A binder at this site on the Mycoplasma endoribonuclease YbeY had to satisfy a chemically mixed surface, where aliphatic and aromatic side chains lay among carboxylates and exposed backbone groups. Covering the former can be rewarding, but covering the latter costs them their water, which the binder must replace with suitable partners.

The target sequence was: MHLSILNPLSYPLPPTLYDRLEVIYAHLKERFLIPDCEVELAIVHEEEIRRLNATYRNQDKVTDVLSFPVKTESHESFLGAIYFCYSEVINRNEDFLSGFCYLFIHSFLHLLGYEHSEEMFSLQDEIFSKFF

The starting nanobody was: QVQLQESGGGLVQAGGSLRLSCAASRSSLLIVVMNWYRQPPGMQRELVATIQSILLITYADSVKGRFTISRDRARNTVYLQMNSLKPEDTGVYYCNAIAQKRGTDENFNYWGQGTQVTVSS

Residues were numbered sequentially along each chain, not by an antibody convention. All structures were model-generated, and effects on binding were predicted by scoring those interfaces, not measured.

At the outset, the binder's CDR1 rested on target Ser4 and Leu6, while CDR2 covered a patch around target Tyr83. Framework Arg71 and Arg73 paired with target Glu40, and Arg102 of CDR3 with target Glu22. Each step made one change to the best design so far, the incumbent.

The first change was I54L, in CDR2. Ile54 lay against target Phe78 and Ala81 and hydrogen-bonded through its backbone to Glu40. The score was essentially level, so the starting design remained the incumbent. Leucine kept Glu40 and Ala81, exchanged Phe78 for Val70 and added a backbone bond to Tyr83, while binder Ser53 lost its bond to Glu40. These trades apparently balanced.

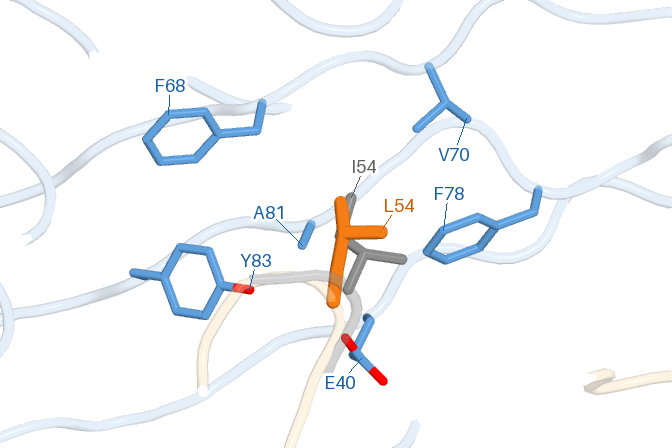
I54L near target Glu40, Val70, Phe78 and Ala81, with the old side chain gray, the new one orange and target residues blue. Each close-up shows one of several predicted models, with close polar atoms joined by dashes; some don't hold up in repeat predictions, and the text doesn't count them.

Next came D105N, at a CDR3 aspartate that had no persistent contact with the target. The modelled interaction became much stronger, and this design became the incumbent. Asn105 hydrogen-bonded to target Asn7 and Tyr18 and made bonds involving backbone atoms with Ser10 and Leu13. An amide can donate as well as accept hydrogen bonds, which plausibly helped it settle against this loop.

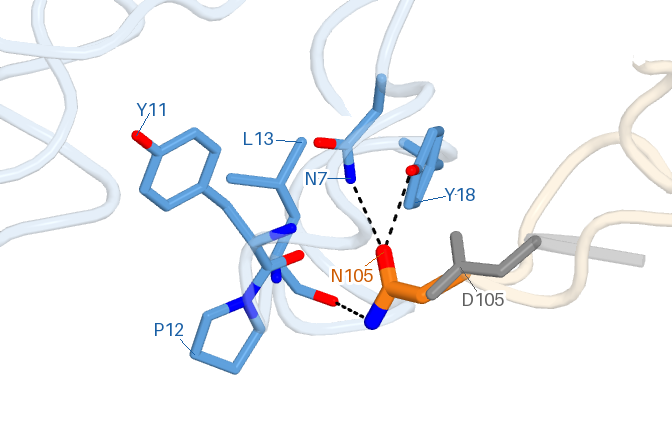
D105N with target Asn7, Leu13 and Tyr18.

S53D altered a CDR2 serine that hydrogen-bonded to target Glu40 and Tyr83 and also lay against the tyrosine. The variant was far inferior by the score and was discarded. No reliable binding pose emerged, so its contacts could not be read. A larger, negatively charged group was probably hard to accommodate so close to Glu40.

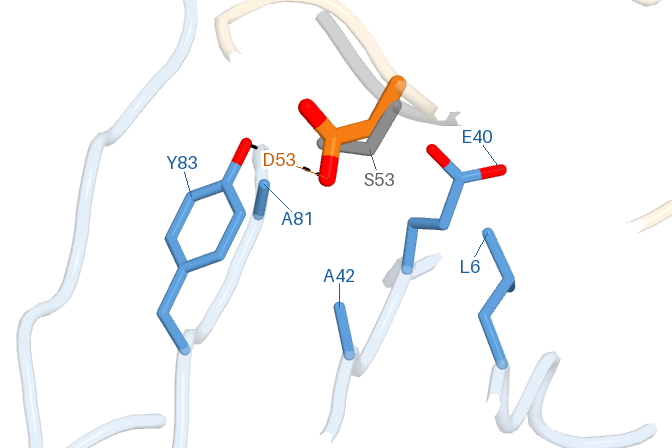
S53D with target Leu6, Glu40 and Tyr83.

In CDR3, Gln100 hydrogen-bonded to the target backbone at Ile5 and Asn7 before the change Q100L. The modelled interaction grew much weaker. Leu100 found no lasting partner, and the binder shifted. It gained contacts with target Val44 and Glu38, but lost CDR1 packing on Leu6 and Pro8 and the salt bridge from its Arg71 to Glu40. Leucine's side chain cannot hydrogen-bond, which suggested that the glutamine had helped hold the binder in register.

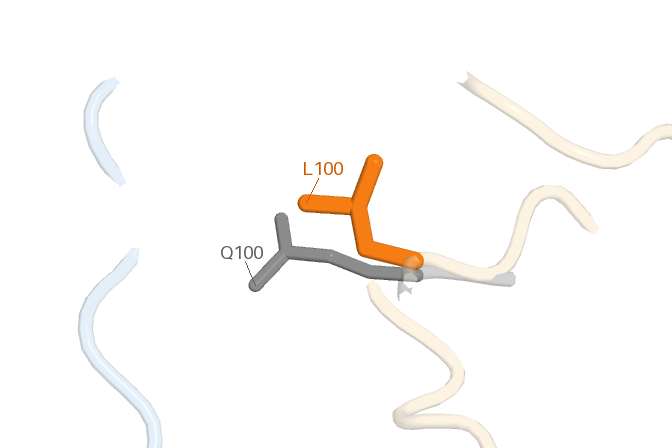
Q100L, with the old binder laid onto the new pose and no target residue near enough to be drawn.

The following step, Q52V, replaced a CDR2 glutamine that rested on target Pro8. This design was superior by the score and took over as incumbent. Val52 touched Leu6 as well as Pro8, although binder Asn105 gave up its backbone bond to Ser10. A nonpolar side chain presumably suited these two hydrocarbon neighbours better than an amide did.

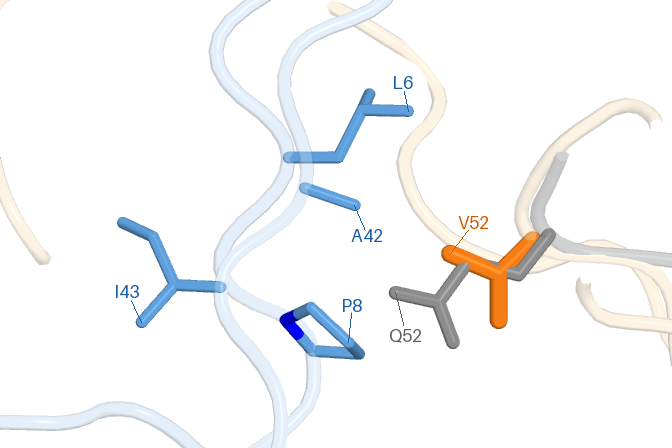
Q52V with target Leu6, Pro8 and Ala42.

N105D then restored the original aspartate where Asn105, by now, hydrogen-bonded only to target Tyr18. The modelled interaction was about as strong as before, and the incumbent kept its asparagine. Asp105 simply lay against Ser10. The amide's large earlier advantage thus did not recur with Val52 present. Its hydrogen bonds had already dwindled, so its value may have depended on the precise placement of the loop.

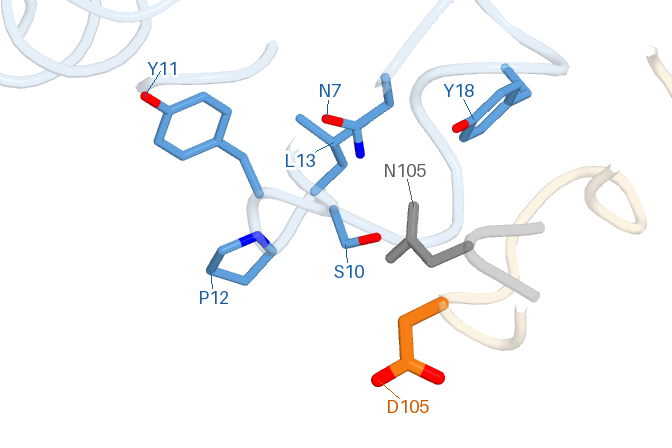
N105D with target Asn7, Ser10 and Tyr18.

L56E concerned a CDR2 leucine that lay across target Glu48 and Tyr83. The result was inferior by the score and was set aside. Glu56 retained both contacts and added a backbone bond to Tyr83, but its carboxylate sat close to that of Glu48. Elsewhere, binder Val52 lost Leu6, and Asn105 traded Tyr18 for Ser10 and Tyr11. Repulsion between like charges was the likeliest cause: leucine could lean on a glutamate without paying that price.

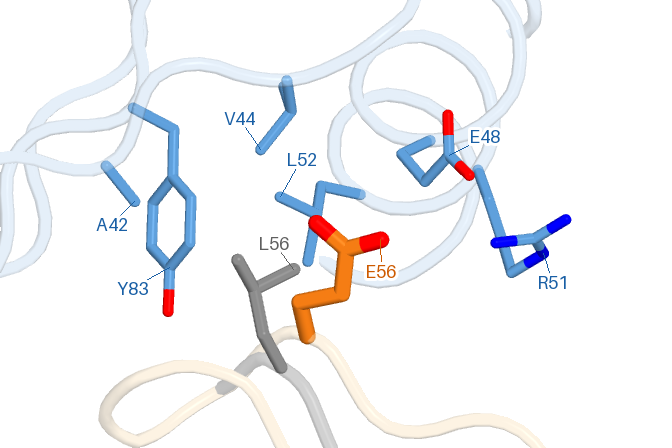
L56E with target Glu48, Arg51 and Tyr83.

With V52F, an aromatic ring replaced the valine that touched target Leu6 and Pro8. The score hardly moved, and valine stayed. Phe52 kept both partners and reached Ala42 and Val44. Other small contacts formed, while binder Leu55 lost a backbone bond to target Arg51. There was evidently room for a ring, but covering more surface brought no net predicted benefit.

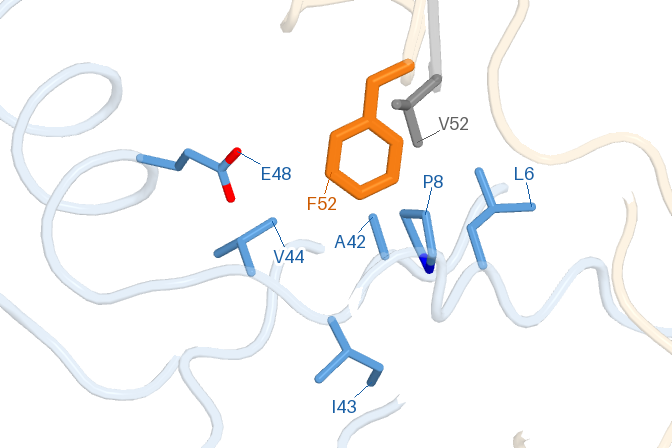
V52F with target Leu6, Pro8, Ala42 and Val44.

V33I lengthened a CDR1 valine that only grazed target Pro8. The modelled interaction became stronger, and the change was carried forward. Ile33 packed against the proline, its extra carbon apparently closing a small gap. Binder Gln100 and Asn105 also gained hydrogen bonds to target Ser10, while Asn105 let go of Tyr18 and Leu30 of Ser4. Some of the benefit may therefore have come from this wider adjustment.

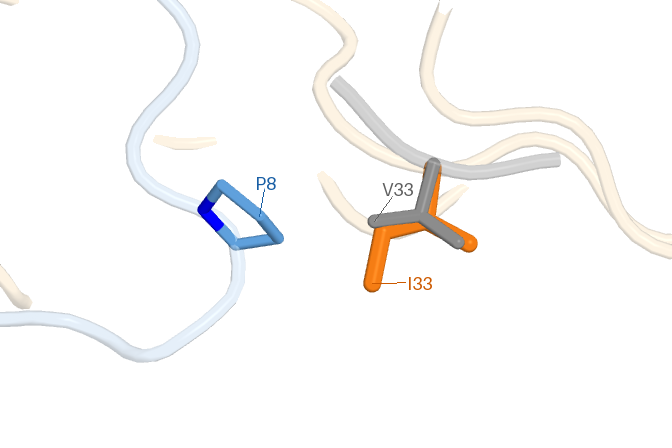
V33I with target Pro8.

L56M put a flexible thioether in place of the leucine on target Glu48 and Tyr83. By the score the two designs were comparable, and the incumbent stood. Met56 preserved both contacts and extended to Val44. Another uncharged, hydrophobic side chain seemed to serve equally well, with no reward for its longer reach.

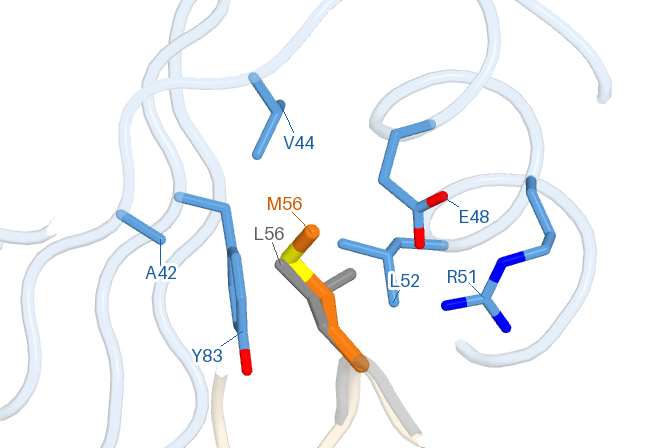
L56M with target Val44, Glu48 and Tyr83.

S53K introduced a positive charge at the serine, which in this incumbent both touched and hydrogen-bonded to target Tyr83. The design proved far inferior by the score, and no dependable pose was obtained. Lysine might have been expected to complement target Glu40, but with both charge signs now disfavored, lack of space looked a better explanation than charge alone.

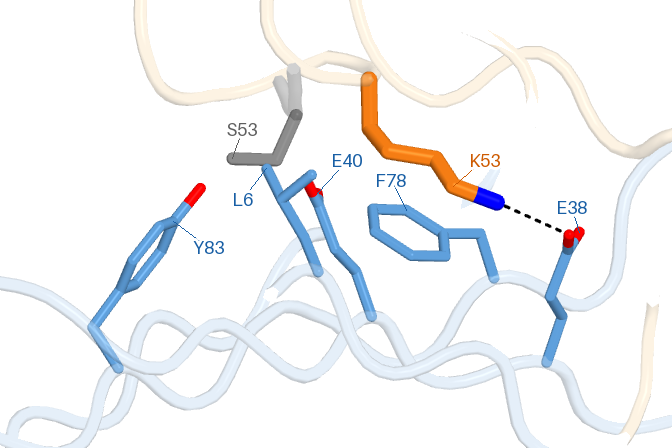
S53K with target Glu38, Glu40 and Tyr83.

S53A removed only the hydroxyl from the same serine beside target Tyr83. The modelled interaction weakened greatly. Ala53 still touched the tyrosine, but its hydrogen bond was gone. Binder Ile54, Leu55 and Gln100 lost bonds to target Glu40, Arg51 and Ser10, respectively, and the contacts gained elsewhere did not compensate. Smallness was therefore insufficient, and the hydroxyl itself appeared to matter.

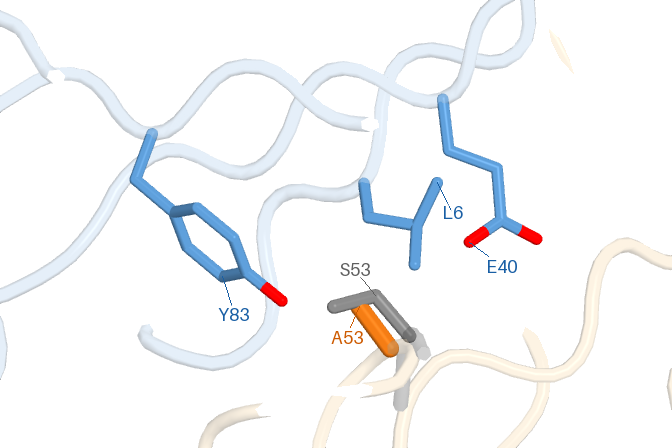
S53A with target Leu6, Glu40 and Tyr83.

In S53R, a long side chain ending in a guanidinium group replaced the serine bonded to target Tyr83. This variant was far inferior by the score. It yielded no trustworthy pose, consistent with a space too confined for arginine, whatever its capacity for hydrogen bonding.

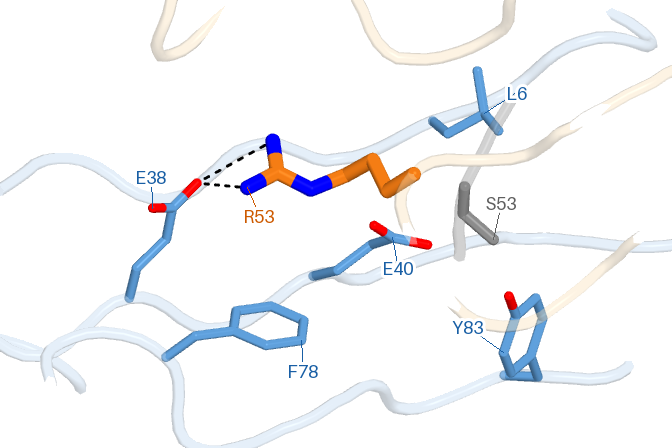
S53R with target Glu38, Glu40, Phe78 and Tyr83.

S53T kept a hydroxyl at the position that bonded to target Tyr83 and added a methyl group. The modelled interaction was much weaker, and serine was again retained. Thr53 still hydrogen-bonded to Tyr83 and packed on both it and Glu40, so the contacts alone did not explain the loss. Branching may have crowded the site or strained the loop. Together, the substitutions suggested a need for both a hydroxyl and minimal bulk.

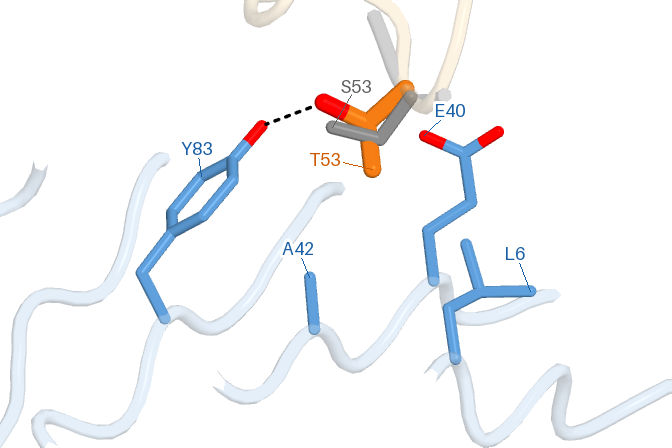
S53T with target Glu40, Ala42 and Tyr83.

Back in CDR3, G103A added a methyl group to a glycine that brushed target Tyr18. The score was much the same, and the change was not adopted. Ala103 made no consistent contact, and binder Asn105 lost its bond to the backbone of target Ser10. The position seemed peripheral to recognition.

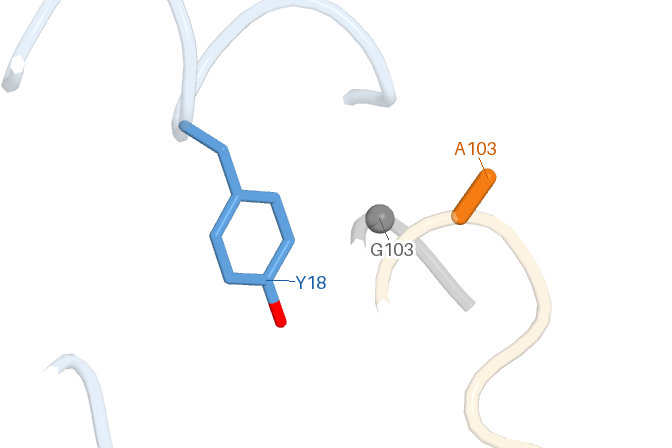
G103A with target Tyr18.

I54K placed a charge where isoleucine rested on target Phe78 and bonded through its backbone to Glu40. It left the design far inferior by the score. Lys54 kept the backbone bond but lost Phe78 and formed no salt bridge, while binder Val32 came off target Leu6. Since leucine had also left Phe78 without penalty, the likelier problem was an unpaired charge in place of hydrophobic packing.

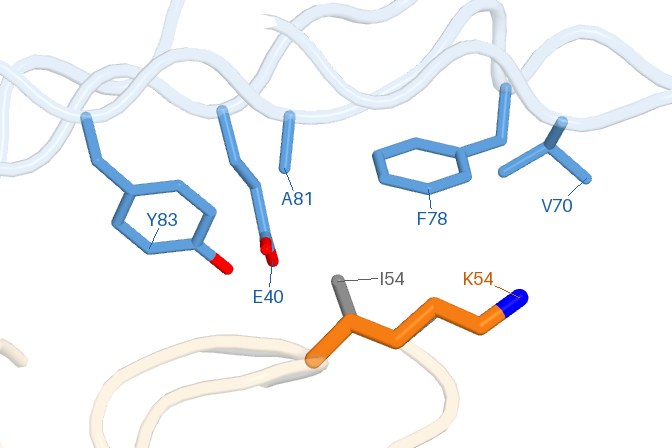
I54K with target Glu40, Val70, Phe78 and Ala81.

L30Y enlarged a CDR1 leucine that touched target Leu6. The modelled interaction was neither clearly stronger nor clearly weaker, so leucine remained. Tyr30 lay against Ile5 and Tyr18 instead, and binder Arg73 gained a hydrogen bond to target Ser4. One packing arrangement had apparently been exchanged for another of similar worth.

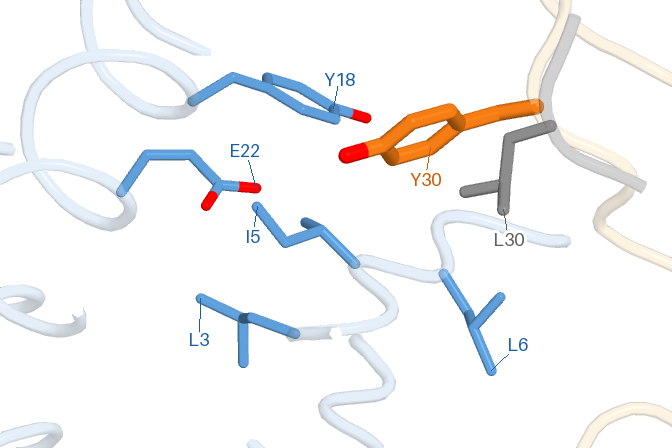
L30Y with target Ile5, Leu6 and Tyr18.

L56I moved the branch point of the leucine on target Glu48 and Tyr83. The variant was on a par with the incumbent by the score and did not displace it. Ile56 had the same partners, suggesting that exact shape mattered little here as long as the side chain stayed hydrophobic.

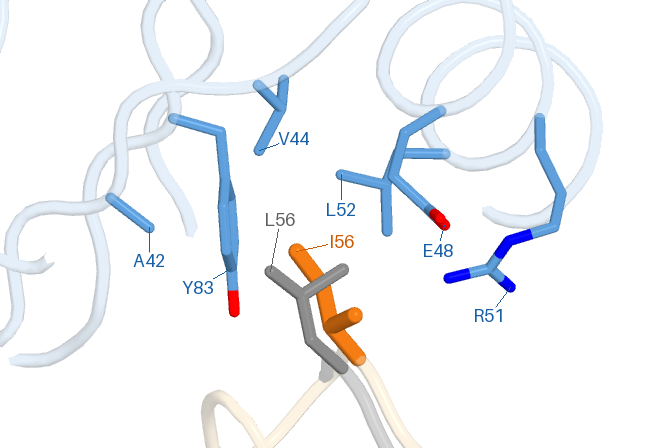
L56I with target Val44, Glu48 and Tyr83.

The best design overall combined D105N, Q52V and V33I. It was far superior to the start by the score, and its interface was predicted with confidence.

Its sequence was: QVQLQESGGGLVQAGGSLRLSCAASRSSLLIVIMNWYRQPPGMQRELVATIVSILLITYADSVKGRFTISRDRARNTVYLQMNSLKPEDTGVYYCNAIAQKRGTNENFNYWGQGTQVTVSS

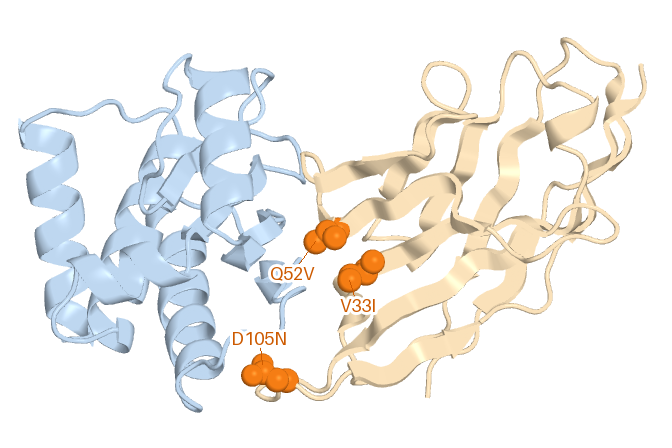
The final complex, with the target pale blue, the binder pale orange and the side chains that differ from the start shown as orange spheres.

The predictions favored a binder centred on CDR2, with Ser53 hydrogen-bonded to target Tyr83 and aliphatic side chains at positions 54 and 56. Leu55, which was never varied, lay among target Tyr56, Phe68 and Tyr83. Target Leu6 and Pro8 were well served by a hydrophobic cluster of binder Leu30, Val32, Ile33 and Val52, and larger aromatics at 30 or 52 added nothing. Along the target's Asn7 to Ser10 loop, the predictions favored hydrogen-bonding amides: Gln100 clearly, and Asn105 depending on context. Binder Arg73 and Arg102, also untested, supplied salt bridges to target Glu40 and Asp19. The changes to avoid, by the same predictions, were any of the tested replacements for Ser53, even threonine, along with lysine at 54, a carboxylate at 56 beside target Glu48, and a nonpolar substitute for Gln100.